The target was the Methylated-DNA-[protein]-cysteine S-methyltransferase DNA binding domain-containing protein from bacteria.

Target sequence: MRFRRAVWALVRGIPAGRVVTYGQIAALLGHERAARAVGQAMKRCPSGVPWHRVVNARGGISRRANVGNMLTQRILLQQEGVRVRGGIAALSRHRWDGPRGSRLPRRTPRCASD

Starting minibinder sequence: NFPPPNPNRREVRTIVRALLSYARRVFAAGASARERAEIRAIVRELLARRRLLSGRDYRRLRALLRRASQ

This is the structural model for those sequences.
Amino acid sequence: MRFRRAVWALVRGIPAGRVVTYGQIAALLGHERAARAVGQAMKRCPSGVPWHRVVNARGGISRRANVGNMLTQRILLQQEGVRVRGGIAALSRHRWDGPRGSRLPRRTPRCASD
Amino acid sequence: NFPPPNPNRREVRTIVRALLSYARRVFAAGASARERAEIRAIVRELLARRRLLSGRDYRRLRALLRRASQ
């Protein structure tokens, strides 16, 4: 679908060493309340999409339900220089603001997504 | 969250390299039972995708599984 392809295209643009939240992706695509739908799109991401660079609102990298996937995401992020403590990526250091100063209201802390 | 549903050979190789580097550091520091279990879980997932592994990476993962199981 068009939305899923837009999510994957945006995620492909995340530089190594940077992370984004599900809500941030939703807002960058003009769908501020669609963080859950971004999560669903990421479950179906094709190969080559840097899924490990997408985290939850607190910078959390994975859920308890799959320990192997949690460690894999942590390892990949750490290899790229992302600080991860207790399963939380440091958003203050590593957040990507989107492609080329996106015109969306990314600079305000009041993003309602996540 | 979620794993990639269908990693390609290049992505698997990247994960293997990252895992081997992580395991080296963890064993050097006296790997805990939790860290050993985490390593075993990833190794088993990678071995299940053996068609995406080089012979060298397959052997390294087998050796890592043995070490993480001690």

Every structure and outcome here was predicted by computer, with nothing measured in a lab.

## Candidate 1: Y22I

Y22I, in the binder's first helix, was flagged by the prediction as probably looser than the starting design, which remained the current lead. Tyr22 had rested against the target's Leu71 and Ile75 and hydrogen-bonded to its Arg74. With isoleucine, the binder could not be placed reliably. Isoleucine is hydrophobic too, but lacks the reach, flat ring and hydroxyl of tyrosine, any of which may have mattered.

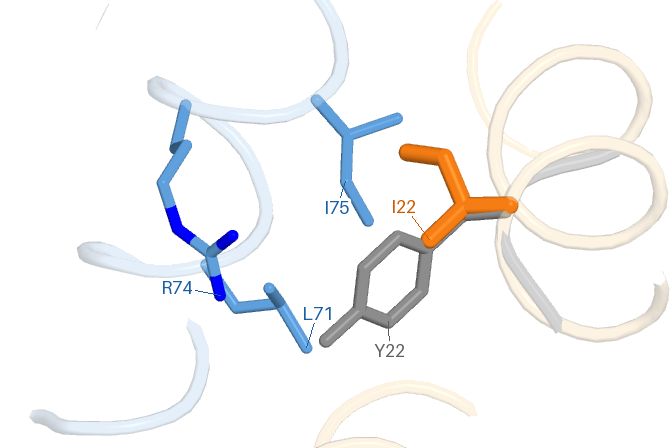
Y22I laid onto the earlier design's pose, with the old side chain gray, the new one orange, and target Leu71, Arg74 and Ile75 blue. The close-ups each come from a single predicted structure, whose polar contacts are dashed; some don't hold up in repeat predictions, and the text doesn't count them.

## Candidate 2: E11H

Following E11H in the first helix, predicted binding was reduced. The binder's Glu11 had lain against target Ser47 and hydrogen-bonded to the backbone of target Gly48, both in a loop. The histidine variant had no dependable modelled position, perhaps because a rigid ring could not meet that backbone as the flexible glutamate had.

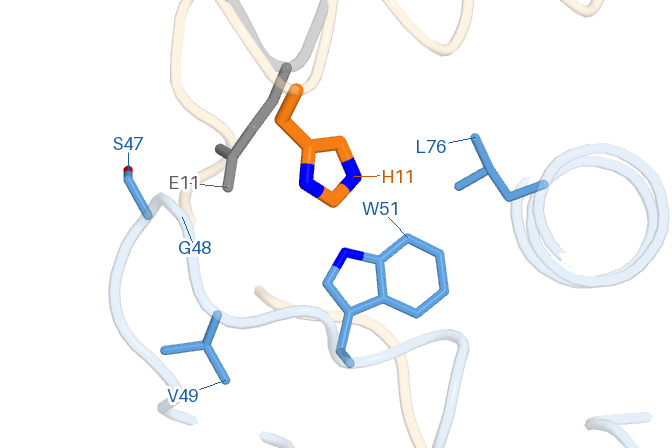
E11H beside target Ser47, Gly48, Val49, Trp51 and Leu76.

## Candidate 3: I15L

The binder bearing I15L was predicted to perform like the current lead, and the substitution was not kept. From the first helix, both isoleucine and leucine contacted the target's Thr72 and Leu76, suggesting that this patch accepted either hydrophobic shape. Binder Glu11 gained a hydrogen bond to target Ser47, and binder Tyr22 gained packing against target Arg74, without evident benefit.

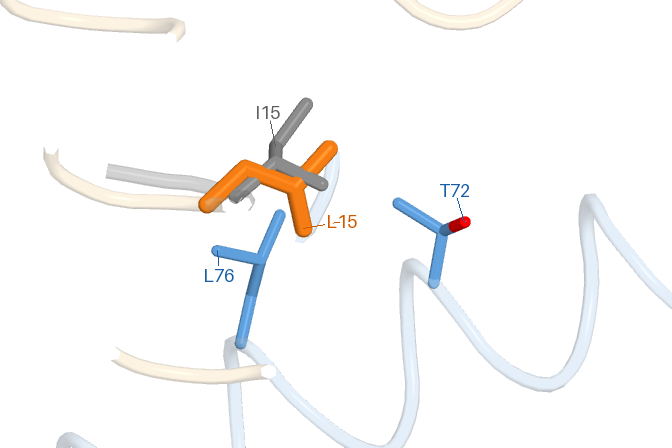
I15L next to target Thr72 and Leu76.

## Candidate 4: E38V

Prediction marked E38V, in the second helix, as probably looser than the current lead. The binder's Glu38 had touched target Val67 and Leu71 while forming a salt bridge with target Arg74. The variant's placement was uncertain. Valine is shorter and uncharged, so the loss of that charge pairing was a plausible cause.

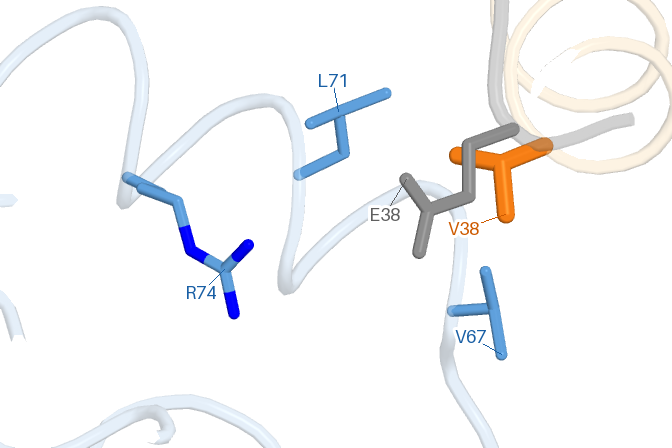
E38V with target Val67, Leu71 and Arg74.

## Candidate 5: T14R

After T14R in the first helix, predicted binding was enhanced, and this candidate became the current lead. The binder's Thr14 had only grazed target Leu76 and Gln79. The longer arginine settled against the target's Leu76 and Glu80, hydrogen-bonded to its Gln79 and formed a salt bridge with Glu80. These gains apparently outweighed having the positive charge of target Arg53 nearby.

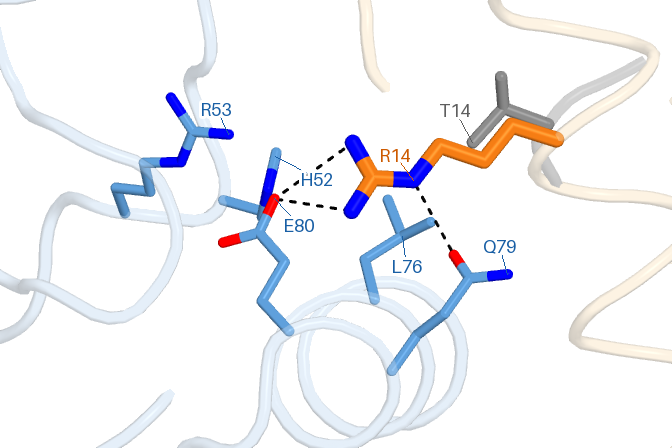
T14R among target His52, Arg53, Leu76, Gln79 and Glu80.

## Candidate 6: L19F

The binder carrying L19F underperformed the current lead in the prediction. Its first-helix Leu19 had made only glancing contact with target Ile75, and phenylalanine left the complex without a trustworthy arrangement. So slight a contact did not explain the loss, though the larger ring may have disturbed packing between the binder's own helices.

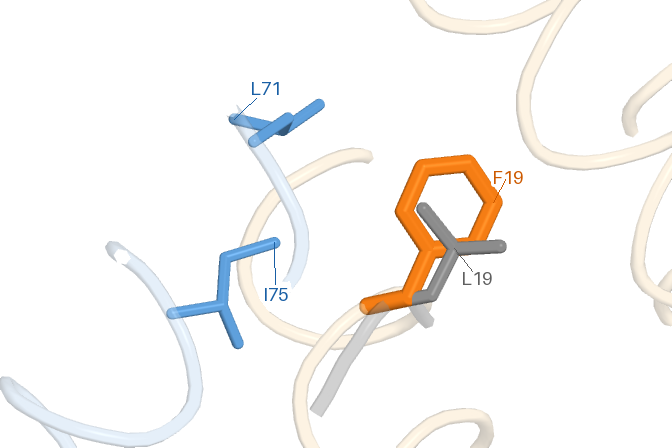
L19F near target Leu71 and Ile75.

## Candidate 7: E11L

With E11L, the binder was predicted to bind more loosely than the current lead. Binder Glu11 had again met target Ser47 and the Gly48 backbone, whereas the leucine variant could not be positioned with confidence. Leucine can offer packing, but its side chain cannot hydrogen-bond, which pointed to a need for polar contact with this loop.

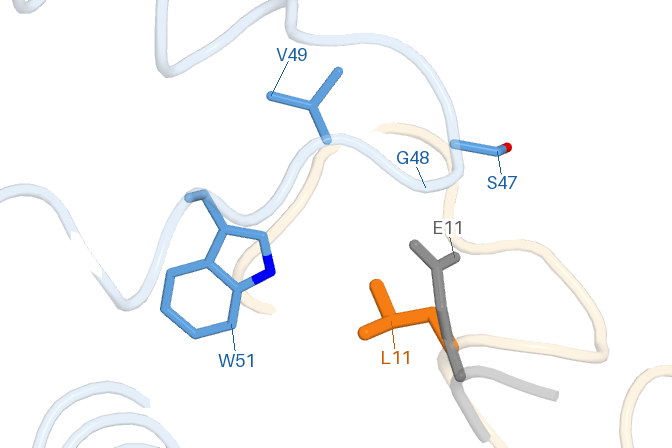
E11L beside target Ser47, Gly48, Val49 and Trp51.

## Candidate 8: Y22Q

Following Y22Q, predicted binding fell far below that of the current lead. In that design, binder Tyr22 covered target Leu71 and Ile75 without its earlier hydrogen bond to Arg74. Glutamine gave no reliable binding arrangement. It can hydrogen-bond but offers little nonpolar surface, so the ring's packing was probably the important loss.

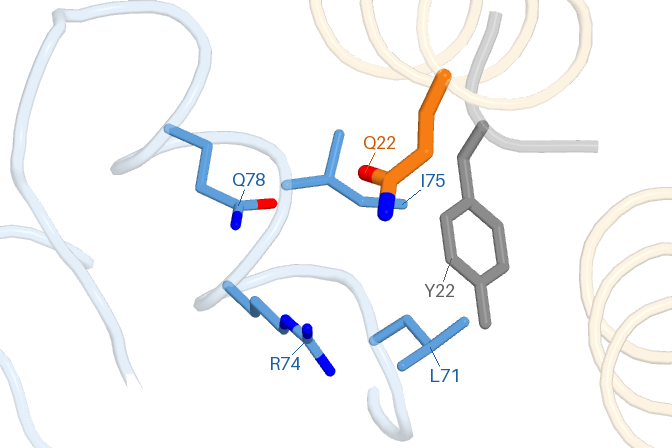
Y22Q with target Leu71, Arg74, Ile75 and Gln78.

## Candidate 9: F2I

The binder with F2I in its N-terminal loop was predicted to underperform the current lead. Its Phe2 had leaned on target Lys43 in the starting design but by now only brushed target Asn69. Where the isoleucine variant sat was unclear, and that marginal contact did not account for the result.

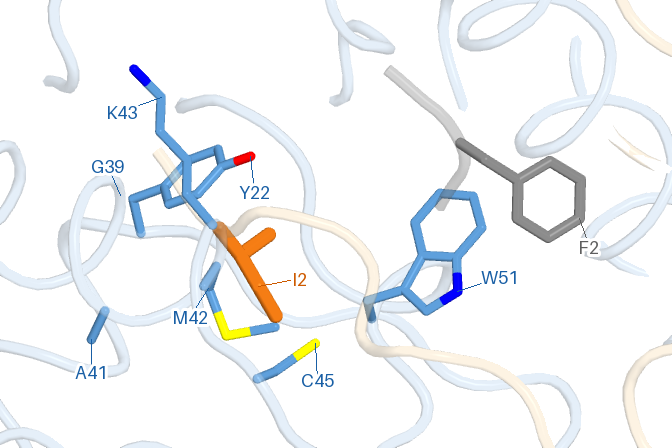
F2I laid onto the earlier design's pose, with target residues including Met42, Lys43, Cys45 and Trp51.

## Candidate 10: N6T

N6T, in the same binder loop, came out of the prediction as probably looser than the current lead. Binder Asn6 had been linked to target Ser47 by a backbone hydrogen bond, and the threonine variant found no convincing placement. Threonine branches close to the backbone and favors different conformations from asparagine, so it may have reshaped the loop.

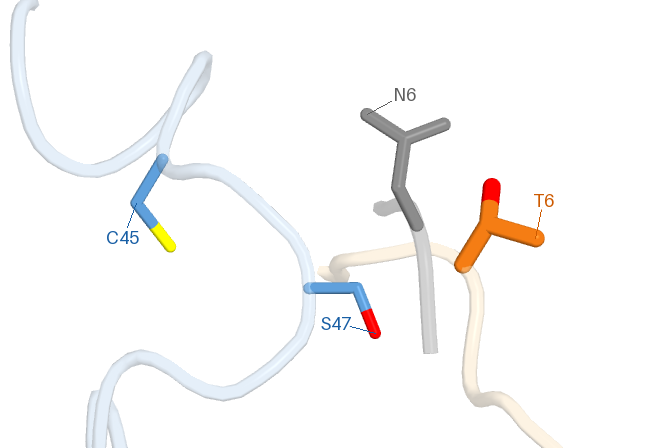
N6T near target Cys45 and Ser47.

## Candidate 11: I15K

With I15K, computed binding was greatly reduced relative to the current lead. The binder's Ile15 had nestled against target Thr72 and Leu76, and with lysine the complex was poorly defined. Since leucine had been tolerated here, the likely problem was the cost of pushing a charged group onto a largely nonpolar patch.

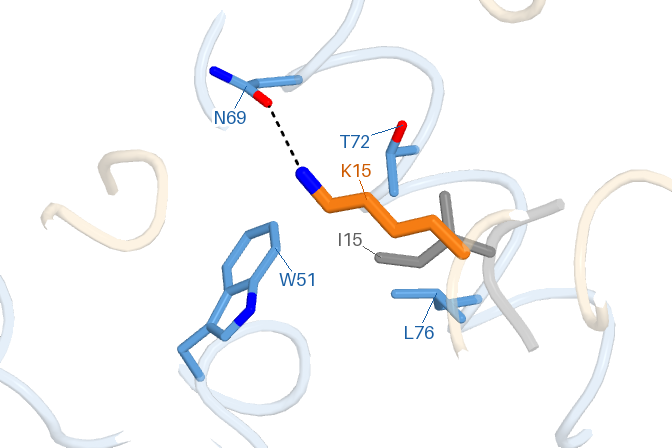
I15K among target Trp51, Asn69, Thr72 and Leu76.

## Candidate 12: E11N

The binder bearing E11N was expected to bind less well than the current lead. No dependable complex emerged to show what replaced the contacts of binder Glu11 with target Ser47 and Gly48. Asparagine is polar, but shorter and neutral. Together with histidine and leucine, it suggested that this site needed glutamate's reach, its charge or both.

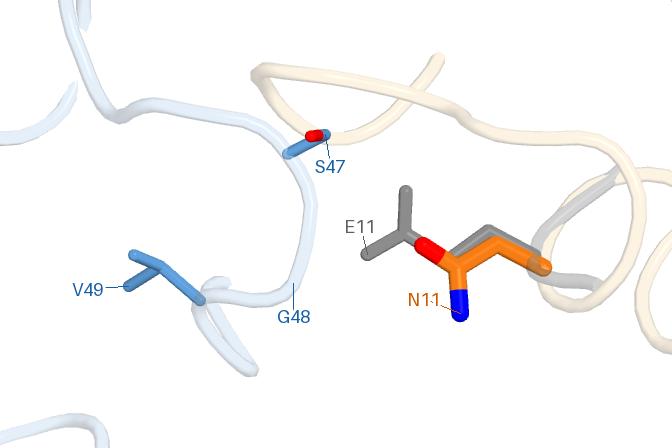
E11N laid onto the earlier design's pose, beside target Ser47, Gly48 and Val49.

## Candidate 13: A18E

A18E, in the first helix, was predicted to bind far more loosely than the current lead. The small methyl group of binder Ala18 had fitted against target Ile75, and the glutamate variant could not be reliably located on the target. A larger, charged side chain probably suited neither the space nor its hydrophobic neighbor.

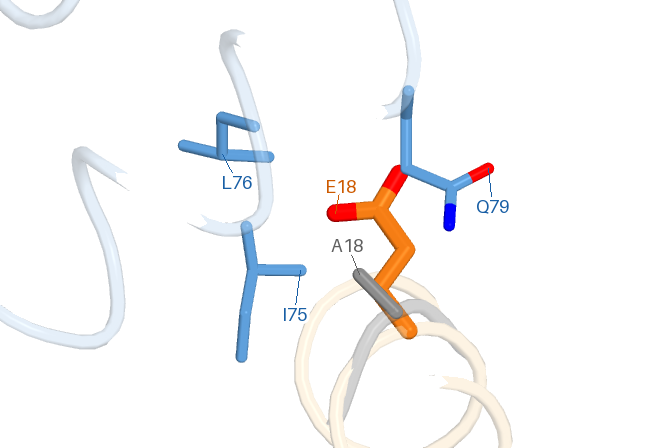
A18E next to target Ile75, Leu76 and Gln79.

## Candidate 14: I42L

Following I42L in the second helix, predicted binding was greatly enhanced, and the substitution joined T14R in the current lead. Binder Ile42 had contacted target Gly68 and Leu71; leucine kept both and also reached target Thr72. Elsewhere, binder Tyr22 regained its hydrogen bond to target Arg74, and binder Ala41 came against target Val67. Moving the side chain's branch one carbon outward may have let the helices seat more closely.

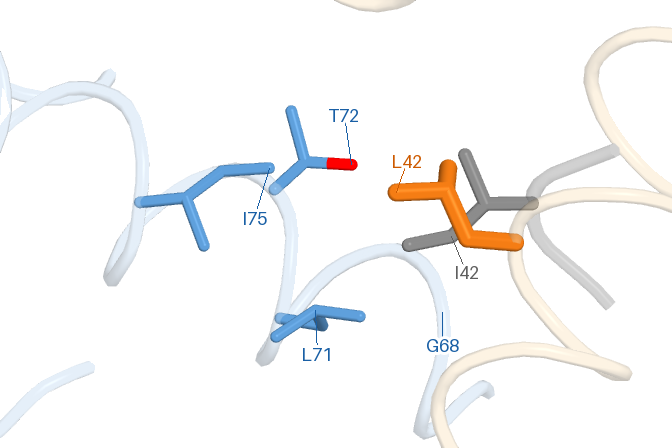
I42L with target Gly68, Leu71, Thr72 and Ile75.

## Candidate 15: Y22R

The binder carrying Y22R fell far short of the current lead in predicted binding. Arginine still lay across target Leu71 and Ile75, but tyrosine's hydrogen bond to target Arg74 gave way to two positive charges close together. Binder Glu38 also lost its packing against target Leu71. Repulsion may have compounded the loss of the aromatic ring, which all three replacements at this position lacked.

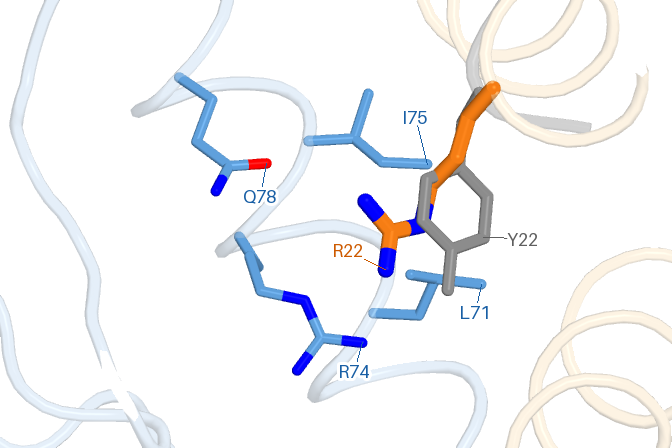
Y22R beside target Leu71, Arg74, Ile75 and Gln78.

## Candidate 16: R14N

R14N was flagged by the prediction as probably indistinguishable from the current lead, so arginine stayed. Asparagine kept the hydrogen bond to target Gln79 but gave up the contact with target Leu76 and the salt bridge with target Glu80. It also removed the like charge near target Arg53. Those changes may have cancelled out, or the shared Gln79 bond may have been what mattered most.

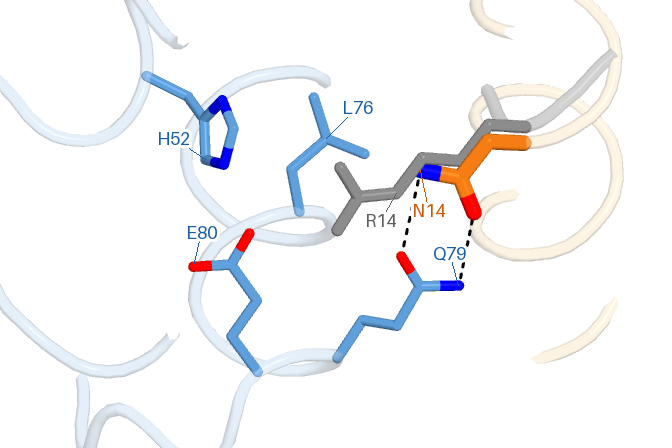
R14N among target His52, Leu76, Gln79 and Glu80.

## Candidate 17: F2T

After F2T, modelled binding was sharply reduced compared with the current lead. Binder Phe2 had only skimmed target Asn69 and Thr72, and threonine made similarly faint contact with target Met42 and Lys43. These contacts did not explain so large a drop. Phenylalanine may have helped organize the binder's N-terminal loop in a way that neither threonine nor isoleucine could.

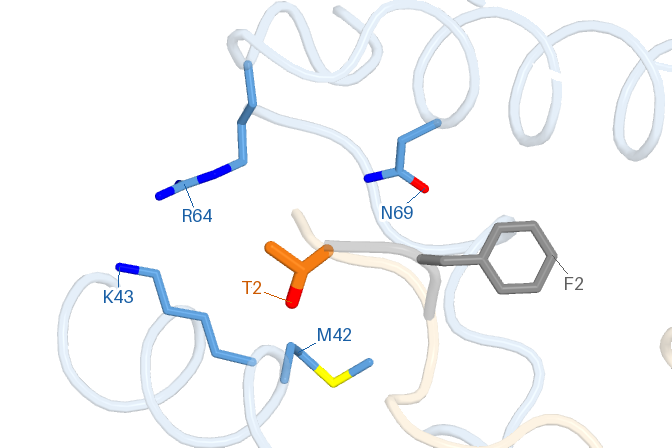
F2T with the old binder laid onto the new pose, showing target Met42, Lys43, Arg64 and Asn69.

## Candidate 18: E45M

The binder bearing E45M, in the second helix, was predicted to outperform the current lead and replaced it. Its Glu45 had touched and hydrogen-bonded to target Asn66, whereas methionine lay against target Gly68 and Asn69. A flexible, nonpolar side chain may have covered the surface left open by glycine well enough to outweigh the lost hydrogen bond.

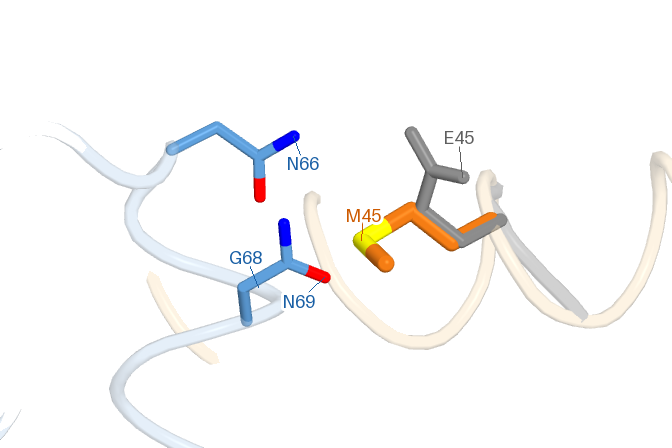
E45M near target Asn66, Gly68 and Asn69.

## The final design

The best design carried T14R, I42L and E45M. It was predicted to bind far better than the starting design, and its interface was modelled with confidence.

Final sequence: NFPPPNPNRREVRRIVRALLSYARRVFAAGASARERAEIRALVRMLLARRRLLSGRDYRRLRALLRRASQ

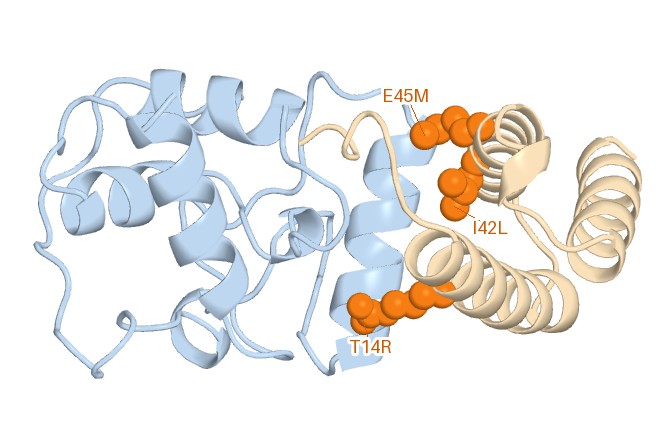
The whole final complex, with the target pale blue, the binder pale orange and the side chains that differ from the start as orange spheres.

## What this target wants from a binder

The predictions favored two binder helices laying nonpolar side chains along the target helix from Val67 to Leu76. On the binder's first helix, that meant isoleucine or leucine at 15, a small alanine at 18 and tyrosine at 22, with leucine preferred to phenylalanine at 19. On the second, it meant methionine at 45 and leucine at 42, which brought the largest predicted gain.

Around that core, the predictions favored binder Glu11 against the target's Ser47 and Gly48, and binder Glu38 paired with target Arg74. Binder position 14 did best with a side chain that hydrogen-bonded to target Gln79, whether arginine or asparagine.

The predictions weighed most heavily against lysine at binder position 15, glutamate at 18, glutamine or arginine at 22, and threonine at 2. They also favored keeping the binder's Phe2 and Asn6 unchanged, since replacing either was costly despite its sparse contact with the target.